A lone tyrosine stands out on this surface, the only aromatic side chain in a helical site made mostly of small, greasy and amide-bearing residues. The target is FlgB, a flagellar basal body rod protein from Mesoaciditoga lauensis, and the sequence shown may be only one domain of it. The binder is a nanobody of 117 residues. Structures and outcomes here are all computed, and none is measured.

Target, FlgB: MFQGIDLLQSAMGVSSLTNQVIANNIANADTPNFKASYVAAQVQSNPERVEGQVITDTSTSISNDGNNVDINQQMALLAENTIKYETLTLLTSMSFKRYSDVLTNV

Starting nanobody: QVQLAESGGGLVQPGGSLRLSCSASGGTSGIFLMGWYRQAPGKQRELVASILLIGISVTNYADSVKGRFTISRDNVEKRVYLEMNNLKPEDTAVYYCNATDRSGKYWGQGTQVTVSS

In silico complex, binder last:
Amino acid sequence: MFQGIDLLQSAMGVSSLTNQVIANNIANADTPNFKASYVAAQVQSNPERVEGQVITDTSTSISNDGNNVDINQQMALLAENTIKYETLTLLTSMSFKRYSDVLTNV
Amino acid sequence: QVQLAESGGGLVQPGGSLRLSCSASGGTSGIFLMGWYRQAPGKQRELVASILLIGISVTNYADSVKGRFTISRDNVEKRVYLEMNNLKPEDTAVYYCNATDRSGKYWGQGTQVTVSS
Repeated sequence: MFQGIDLLQSAMGVSSLTNQVIANNIANADTPNFKASYVAAQVQSNPERVEGQVITDTSTSISNDGNNVDINQQMALLAENTIKYETLTLLTSMSFKRYSDVLTNV
Repeated sequence: QVQLAESGGGLVQPGGSLRLSCSASGGTSGIFLMGWYRQAPGKQRELVASILLIGISVTNYADSVKGRFTISRDNVEKRVYLEMNNLKPEDTAVYYCNATDRSGKYWGQGTQVTVSS
């Protein structure tokens, strides 16, 4: 069973969801009363995986138009998540290579 | 400055299809998000679809258009498309293209889409 690969694949899925949520926040930066969301990632067991939960930040005090999107903050999160996804892609590729090397050398 | 040009709007029967196009020109190298918004008479402008142009390329859709509309981009030019299928009278609106860079959001002039039997 390739549980290590399943963990990496689920983490990549959560990272993709994170980009989707961040992009949606930025798209709605001018929308009155819009509240930004974020993805909270949790490592689960049986099976080992990463799950993401979309959480809307409603705890912020009312702003000028009820919108709490900070575009500069969202852009920083986007850049960070892009790096995370690229790292996961590399780790996934290395995992497949190790399996191929084992099978070939046996 | 970034300038947006929309095309493809028009009058169509319910169940019909249209393809909207938006091209960006000017200082476009910093654009990281493009999308389509619409505004029906008496309503607020709403996000229809967006596509992220950097990092993990993802799309977002309003629930009311999921499965019927598809946003896409031209890899070579700063151009996005909105394929609108199975159009309904409630899709009638002025559709606006938007592009976002670090300086803010840029809007097109809009193109009218009318779905009427």

Both chains are numbered sequentially from their first residue, so the nanobody numbers follow no antibody scheme. The tyrosine is the target's Y85. In the starting model it meets the binder's I56, in CDR2, whose backbone also hydrogen bonds to the target's N19. Nearby, L52 and I54 of CDR2 lie against the target's L78. F32 and L33 of CDR1 cover I26, with F32 reaching M75 and L33 reaching A27. From CDR3, R102 rests on M75 and K105 hydrogen bonds to the backbone of I26. This nanobody is the first current lead.

Trial 1 combines F32M in CDR1 with V58L in CDR2. F32 contacts the target's I26 and M75, and V58 contacts N19 and Q20. Against the current lead, F32M with V58L is predicted to leave the nanobody a poorer binder, so the lead stands. Neither new side chain is placed reliably in the model. One possible reason is that leucine adds greasy bulk beside two polar residues, but the pair cannot be separated.

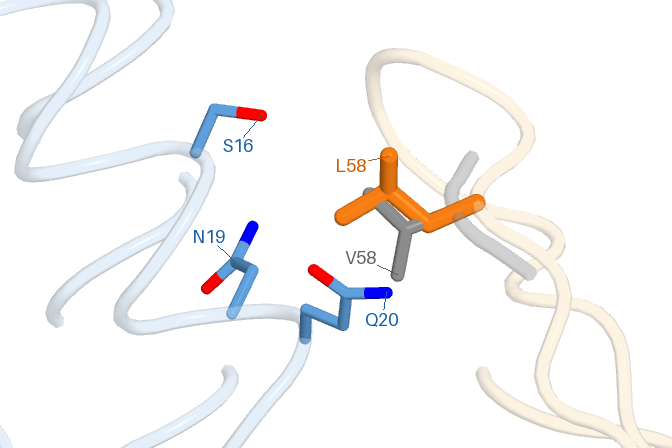
V58L in close-up, with the old side chain in gray, the new one in orange and the target's S16, N19 and Q20 in blue. These views use one predicted model apiece and draw its polar contacts as dashes; the text goes by what most predictions agree on, which may be fewer bonds.

Trial 2 makes three replacements in CDR2: S50R, I54M and G55L. S50 makes only slight contact with the target's A27, I54 lies on L78, and G55 just reaches N19 and T82. For the S50R, I54M, G55L variant, binding to the target probably deteriorates sharply, and the lead is kept. The model gives no dependable position for any of the three. Arginine and leucine are far larger than the serine and glycine they replace, so crowding may contribute.

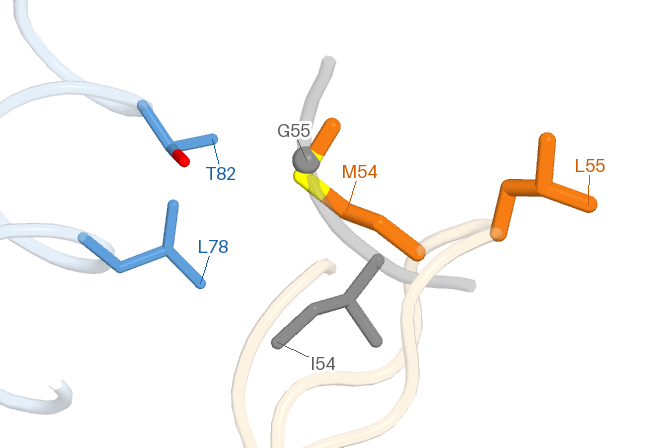
I54M and G55L near the target's L78 and T82.

Trial 3 is a single replacement, I56L, in CDR2. I56 touches the target's N19 and Y85, and its backbone hydrogen bonds to N19. In the event of I56L, affinity for the target will probably stay about where it is, and the lead remains unchanged. L56 keeps Y85 but trades its N19 contacts for S16. The two side chains are alike in size and greasiness, which may be why the swap costs so little.

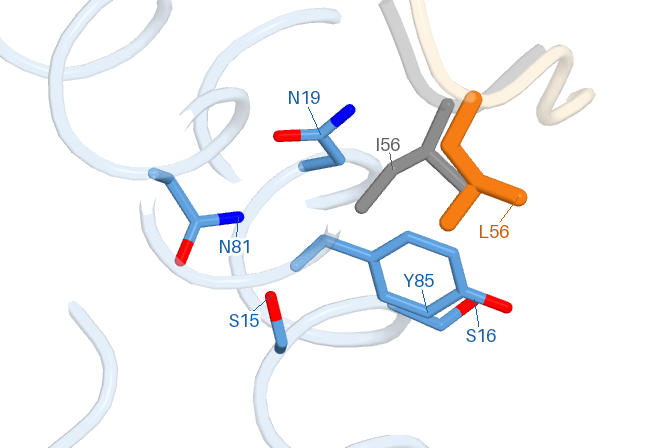
I56L among the target's S15, S16, N19, N81 and Y85.

Trial 4 joins L33S in CDR1 to L52F and I54V in CDR2. L33 covers the target's I26 and A27, L52 touches N19 and L78, and I54 touches L78. Against the current lead, the L33S, L52F, I54V variant is predicted to be a far poorer binder, and it is set aside. The new contacts cannot be read with any confidence. Serine offers I26 and A27 much less greasy surface than leucine, a plausible part of the loss, though three changes share it.

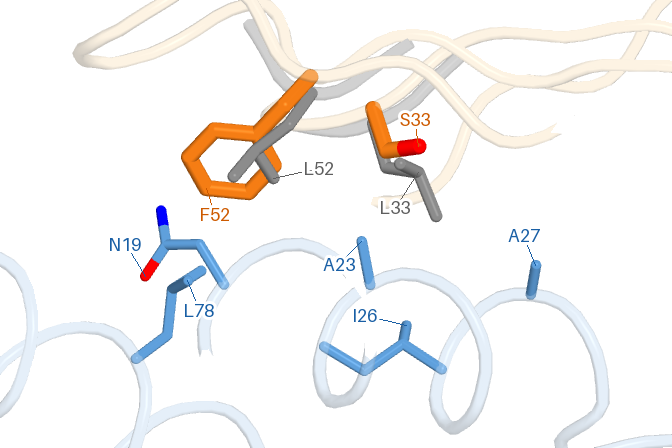
L52F and L33S, laid onto the earlier design's pose, near the target's N19, A23, I26, A27 and L78.

Trial 5 pairs I56Q in CDR2 with R102S in CDR3. I56 holds its place by the target's N19 and Y85, while R102 lies along M75. For the I56Q, R102S variant, binding to the target probably deteriorates, and the lead does not change. The modelled contacts of both newcomers are too uncertain to interpret. Serine is much shorter than arginine and may leave M75 less covered, but the pair hides how much each replacement matters.

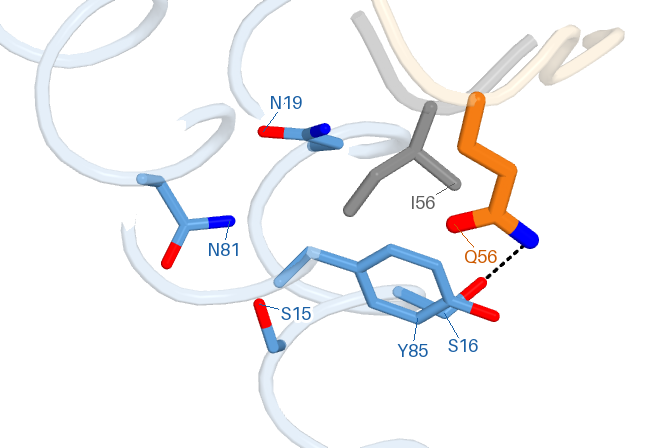
I56Q among the target's S15, S16, N19, N81 and Y85.

Trial 6 pairs V58L in CDR2 with R102Q in CDR3. V58 sits against the target's N19 and Q20, and R102 against M75. In the event of V58L with R102Q, affinity for the target will probably fall a long way, so the lead is retained. Neither side chain settles into a trustworthy position. Glutamine is shorter than arginine and carries no charge, which may matter here, but nothing in the contacts assigns the blame.

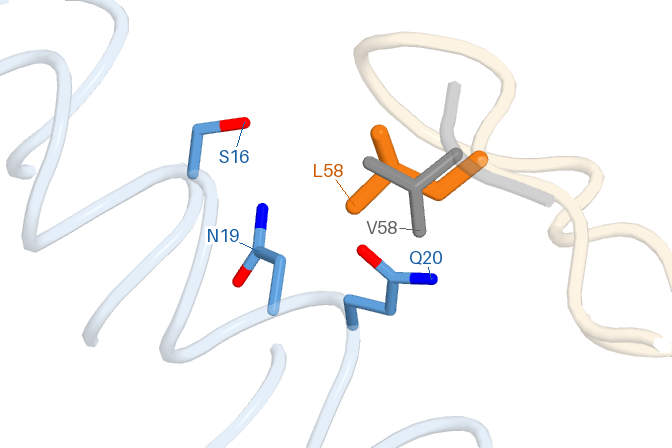
V58L beside the target's S16, N19 and Q20.

Trial 7 is L33Y alone, in CDR1, where L33 covers the target's I26 and A27. Against the current lead, L33Y is predicted to leave the nanobody a better binder, and Y33 is carried forward. Y33 keeps both contacts, while the binder's F32 and T100 now reach I71. In exchange, I56 loses its contact with N19, and the backbone of T59 loses a hydrogen bond to Q20. The likely reason is that tyrosine still offers a broad, largely greasy face to I26 and A27.

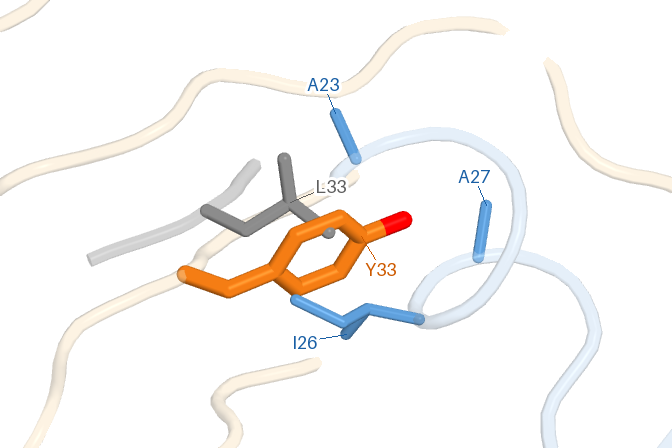
L33Y beside the target's A23, I26 and A27.

Trial 8 tests K105R alone, in CDR3. K105 hydrogen bonds through its side chain to the backbone of the target's I26. For the K105R variant, binding to the target probably deteriorates sharply, and the lead with Y33 and K105 stays. R105 has no reliable placement. Both side chains are positively charged, so charge alone does not account for the result, and the contacts offer no further explanation.

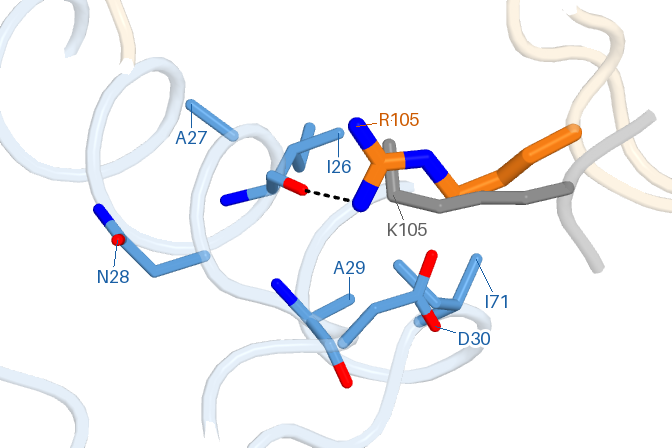
K105R near the target's I26, A27, N28, A29, D30 and I71.

Trial 9 combines V58T in CDR2 with S103R and K105R in CDR3. V58 touches the target's N19 and Q20, S103 has no steady contact, and K105 bonds to the backbone of I26. In the event of V58T, S103R and K105R together, affinity for the target will probably drop steeply, and the lead is left alone. None of the three can be placed with confidence. S103R crowds another positive charge between R102 and position 105, which may add repulsion within the loop, but K105R already does badly by itself in this lead.

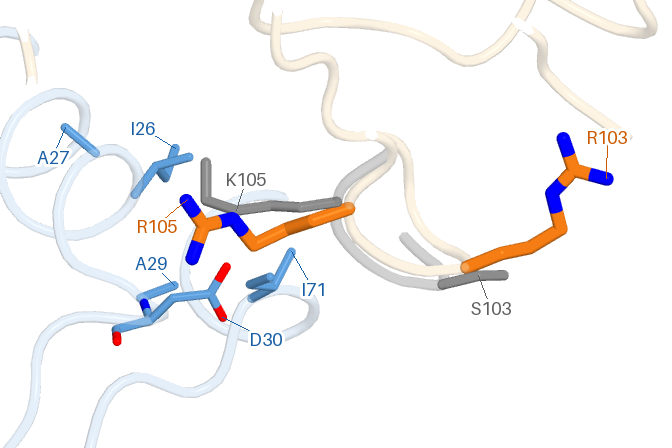
K105R and S103R, laid onto the earlier design's pose, near the target's I26, A27, A29, D30 and I71.

Trial 10 keeps V58T and K105R but leaves S103 in place. As before, V58 lies by the target's N19 and Q20, and K105 holds the backbone of I26. Against the current lead, V58T with K105R is predicted to give a far poorer binder, and neither replacement is adopted. The modelled positions are again unreliable. S103R is therefore not needed for the steep loss, and K105R, common to both trials and costly alone, may account for much of it.

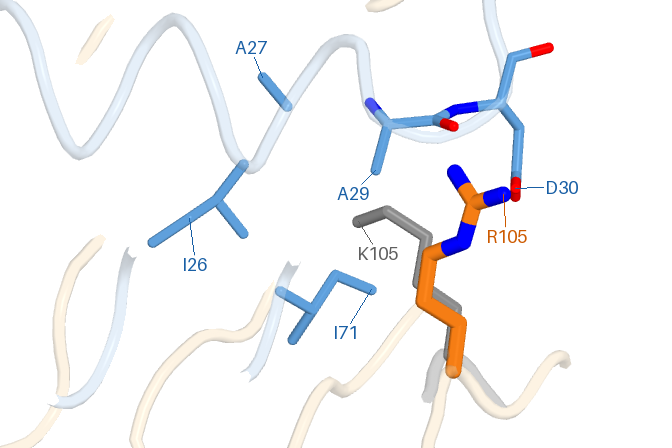
K105R, laid onto the earlier design's pose, near the target's I26, A27, A29, D30 and I71.

Trial 11 makes Y33L in CDR1, V58T in CDR2 and D101T in CDR3. Y33 covers the target's I26 and A27, V58 touches N19 and Q20, and D101 only grazes I71. For the Y33L, V58T, D101T variant, binding to the target probably improves, and all three are carried forward. L33 contacts A23 as well as I26 and A27. T58 hydrogen bonds to N19 and still touches Q20, while T101 has no steady contact. Elsewhere, I56 regains N19, the backbone of T59 regains Q20, and K105 meets D30, but F32 loses I71, L52 loses A23 and T100 loses I26. Threonine can form a side-chain hydrogen bond that valine cannot, a likely help beside N19, though the three changes are not separated.

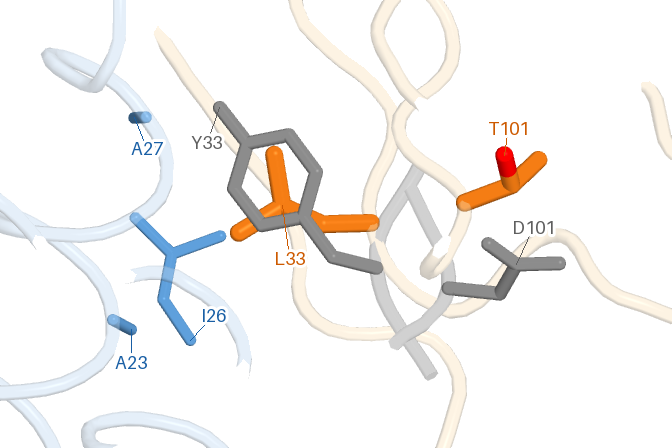
Y33L and D101T, with the target's A23, I26 and A27.

Trial 12 is L52M alone, in CDR2, where L52 lies on the target's L78. In the event of L52M, affinity for the target will probably decrease greatly, and L52 stays in the lead. M52 touches both A23 and L78, and the binder's T100 regains I26. The contacts therefore do not explain the loss. Methionine is more flexible than leucine, so holding it in place may cost more.

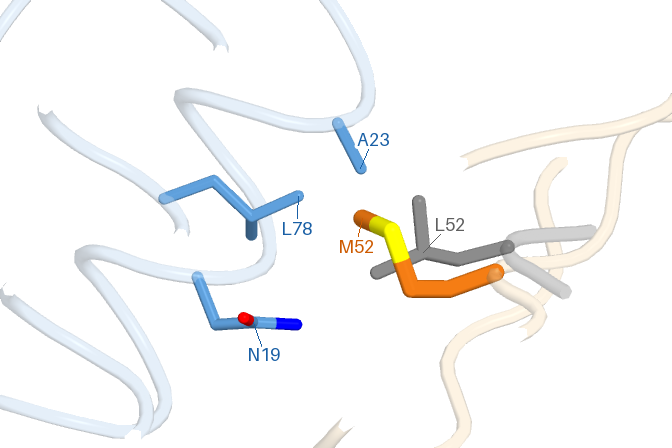
L52M near the target's N19, A23 and L78.

Trial 13 brings together I54F and I56W in CDR2 and K105Y in CDR3. I54 makes slight contact with the target's L78, I56 touches N19 and Y85, and K105 bonds to the backbone of I26 and lies against D30. Against the current lead, the I54F, I56W, K105Y variant is predicted to be a far poorer binder, and it goes no further. The new side chains have no dependable positions. K105Y gives up a positive charge close to the acidic D30, a plausible cost, but two bulky aromatic replacements arrive with it.

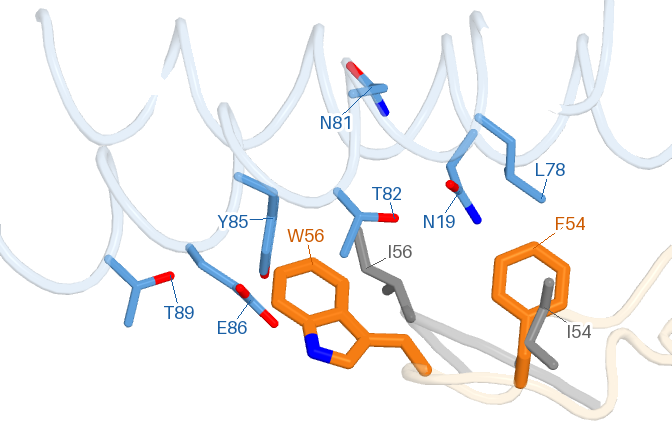
I56W and I54F, laid onto the earlier design's pose, near the target's N19, L78, N81, T82, Y85, E86 and T89.

Trial 14 pairs F32Y in CDR1 with T58M in CDR2. F32 covers the target's I26 and M75, while T58 hydrogen bonds to N19 and touches Q20. For the F32Y, T58M variant, binding to the target probably deteriorates sharply, and F32 and T58 are kept. Neither replacement is modelled with useful certainty. Methionine lacks threonine's hydroxyl and is poorly suited to replace the bond to N19, though F32Y may share the blame.

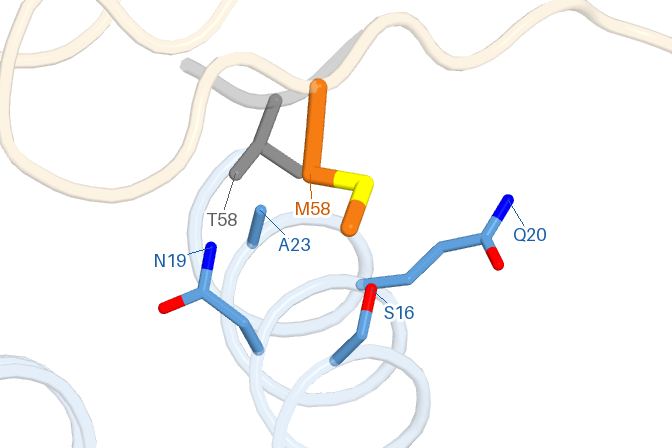
T58M near the target's S16, N19, Q20 and A23.

Trial 15 pairs F32I in CDR1 with K105R in CDR3. F32 touches the target's I26 and M75, and K105 bonds to the backbone of I26 and lies against D30. In the event of F32I with K105R, affinity for the target will probably increase, and both are carried forward. I32 keeps I26 and M75. R105 hydrogen bonds to the backbones of I26 and A27 and forms a salt bridge with D30, while T100 regains I26. Opposite charges suit each other at D30, a likely part of the gain. K105R fares badly in the earlier lead with Y33, V58 and D101, so its value appears to depend on its surroundings.

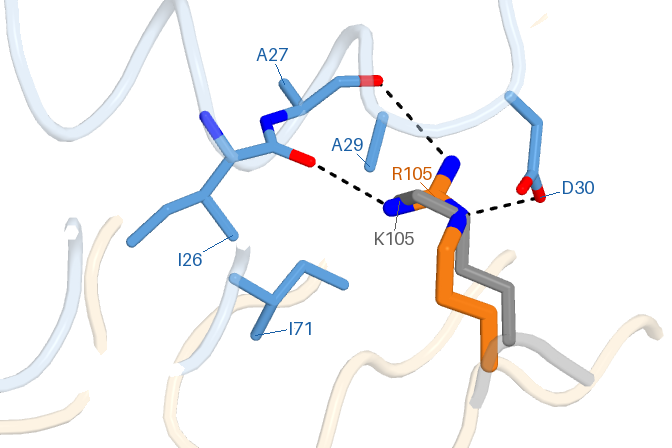
K105R near the target's I26, A27, A29, D30 and I71.

Trial 16 pairs T59S in CDR2 with R102I in CDR3. The backbone of T59 hydrogen bonds to the target's Q20, and R102 rests on M75. Against the current lead, T59S with R102I is predicted to leave the nanobody a far poorer binder, and the lead holds. I102 still covers M75, but S59 only brushes Q20 and loses the hydrogen bond, and I32 loses I26. Those losses may contribute, without showing which replacement matters more.

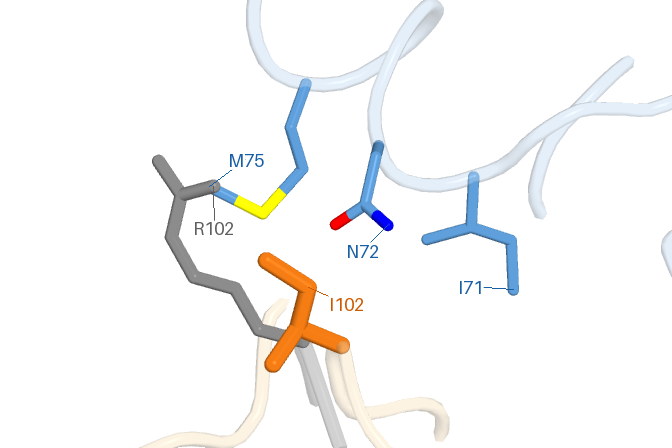
R102I beside the target's I71, N72 and M75.

Trial 17 combines L52F and I56F in CDR2 with R102H in CDR3. L52 lies on the target's L78, I56 touches N19, T82 and Y85, and R102 touches M75. For the L52F, I56F, R102H variant, binding to the target probably deteriorates sharply, and none of the three is kept. Their modelled positions are not trustworthy. Two added aromatic rings may be too bulky for this part of the interface, but the trio cannot be untangled.

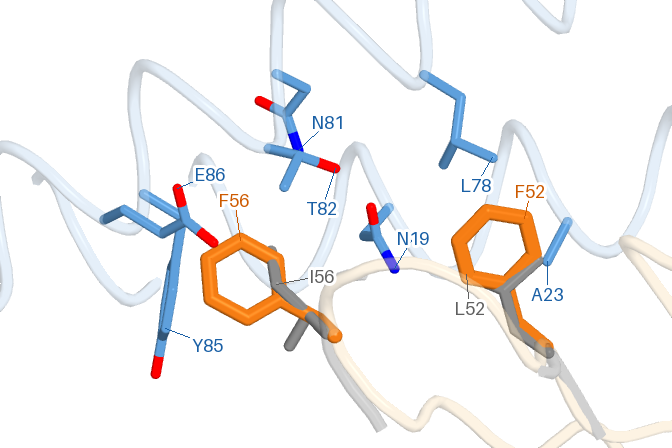
I56F and L52F, laid onto the earlier design's pose, near the target's N19, A23, L78, N81, T82, Y85 and E86.

Trial 18 tests L52F alone, again starting from L52 on the target's L78. In the event of L52F, affinity for the target will probably decrease greatly, and the lead keeps its leucine. F52 reaches N19, I22, A23 and L78, more of the target than before. Yet I32 loses I26, and the backbone of T59 loses its hydrogen bond to Q20. The larger ring probably disturbs neighboring contacts that are worth more than those it gains.

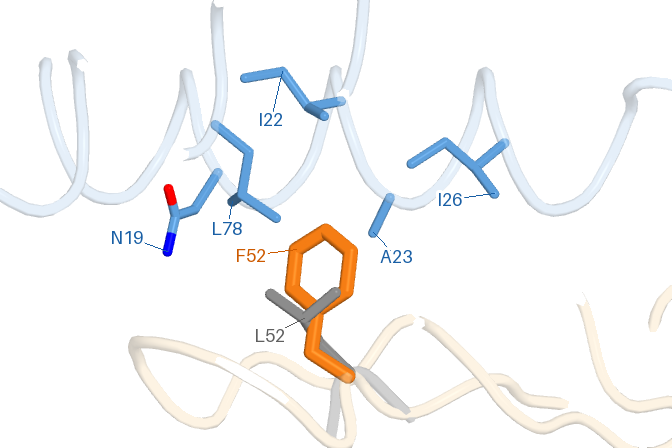
L52F among the target's N19, I22, A23, I26 and L78.

The best design overall is the one from trial 15. It differs from the starting nanobody by F32I, V58T, D101T and K105R, and it is predicted to bind far better, with moderate confidence in its modelled interface.

Final nanobody: QVQLAESGGGLVQPGGSLRLSCSASGGTSGIILMGWYRQAPGKQRELVASILLIGISTTNYADSVKGRFTISRDNVEKRVYLEMNNLKPEDTAVYYCNATTRSGRYWGQGTQVTVSS

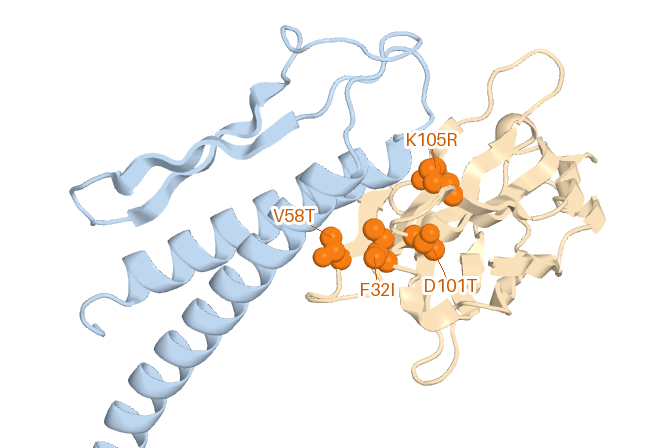
The whole final complex, with the target in pale blue, the binder in pale orange and the side chains that differ from the start as orange spheres.

The predictions favor a binder that covers the greasy helical surface with side chains of fitting size and places polar groups at its edges. Position 52 gives the clearest lesson: leucine suits L78, while methionine and phenylalanine each do much worse alone, even with additional contacts. At position 33, leucine and tyrosine both serve against I26 and A27, and serine appears only in a losing trio. Isoleucine at 32 keeps I26 and M75 in the final design, though its own effect is never isolated. Isoleucine at 56 suits N19 and Y85, and leucine is tolerated in the starting design; glutamine, tryptophan and phenylalanine lose only in company.

Around the edges, threonine at 58 offers N19 a hydrogen bond, and T59 supplies a backbone bond to Q20. Leucine and methionine at 58 fall only in combinations, and threonine there does not rescue the variants with K105R in the earlier lead. R102 is best kept over M75, since every variant that changes it does worse, always alongside another replacement. A positive charge at 105 suits D30 and the nearby backbone, but arginine helps only in the later setting. The main things to avoid are altering L52, adding bulk in CDR2 without checking its neighbors, and assuming that more contacts mean stronger predicted binding.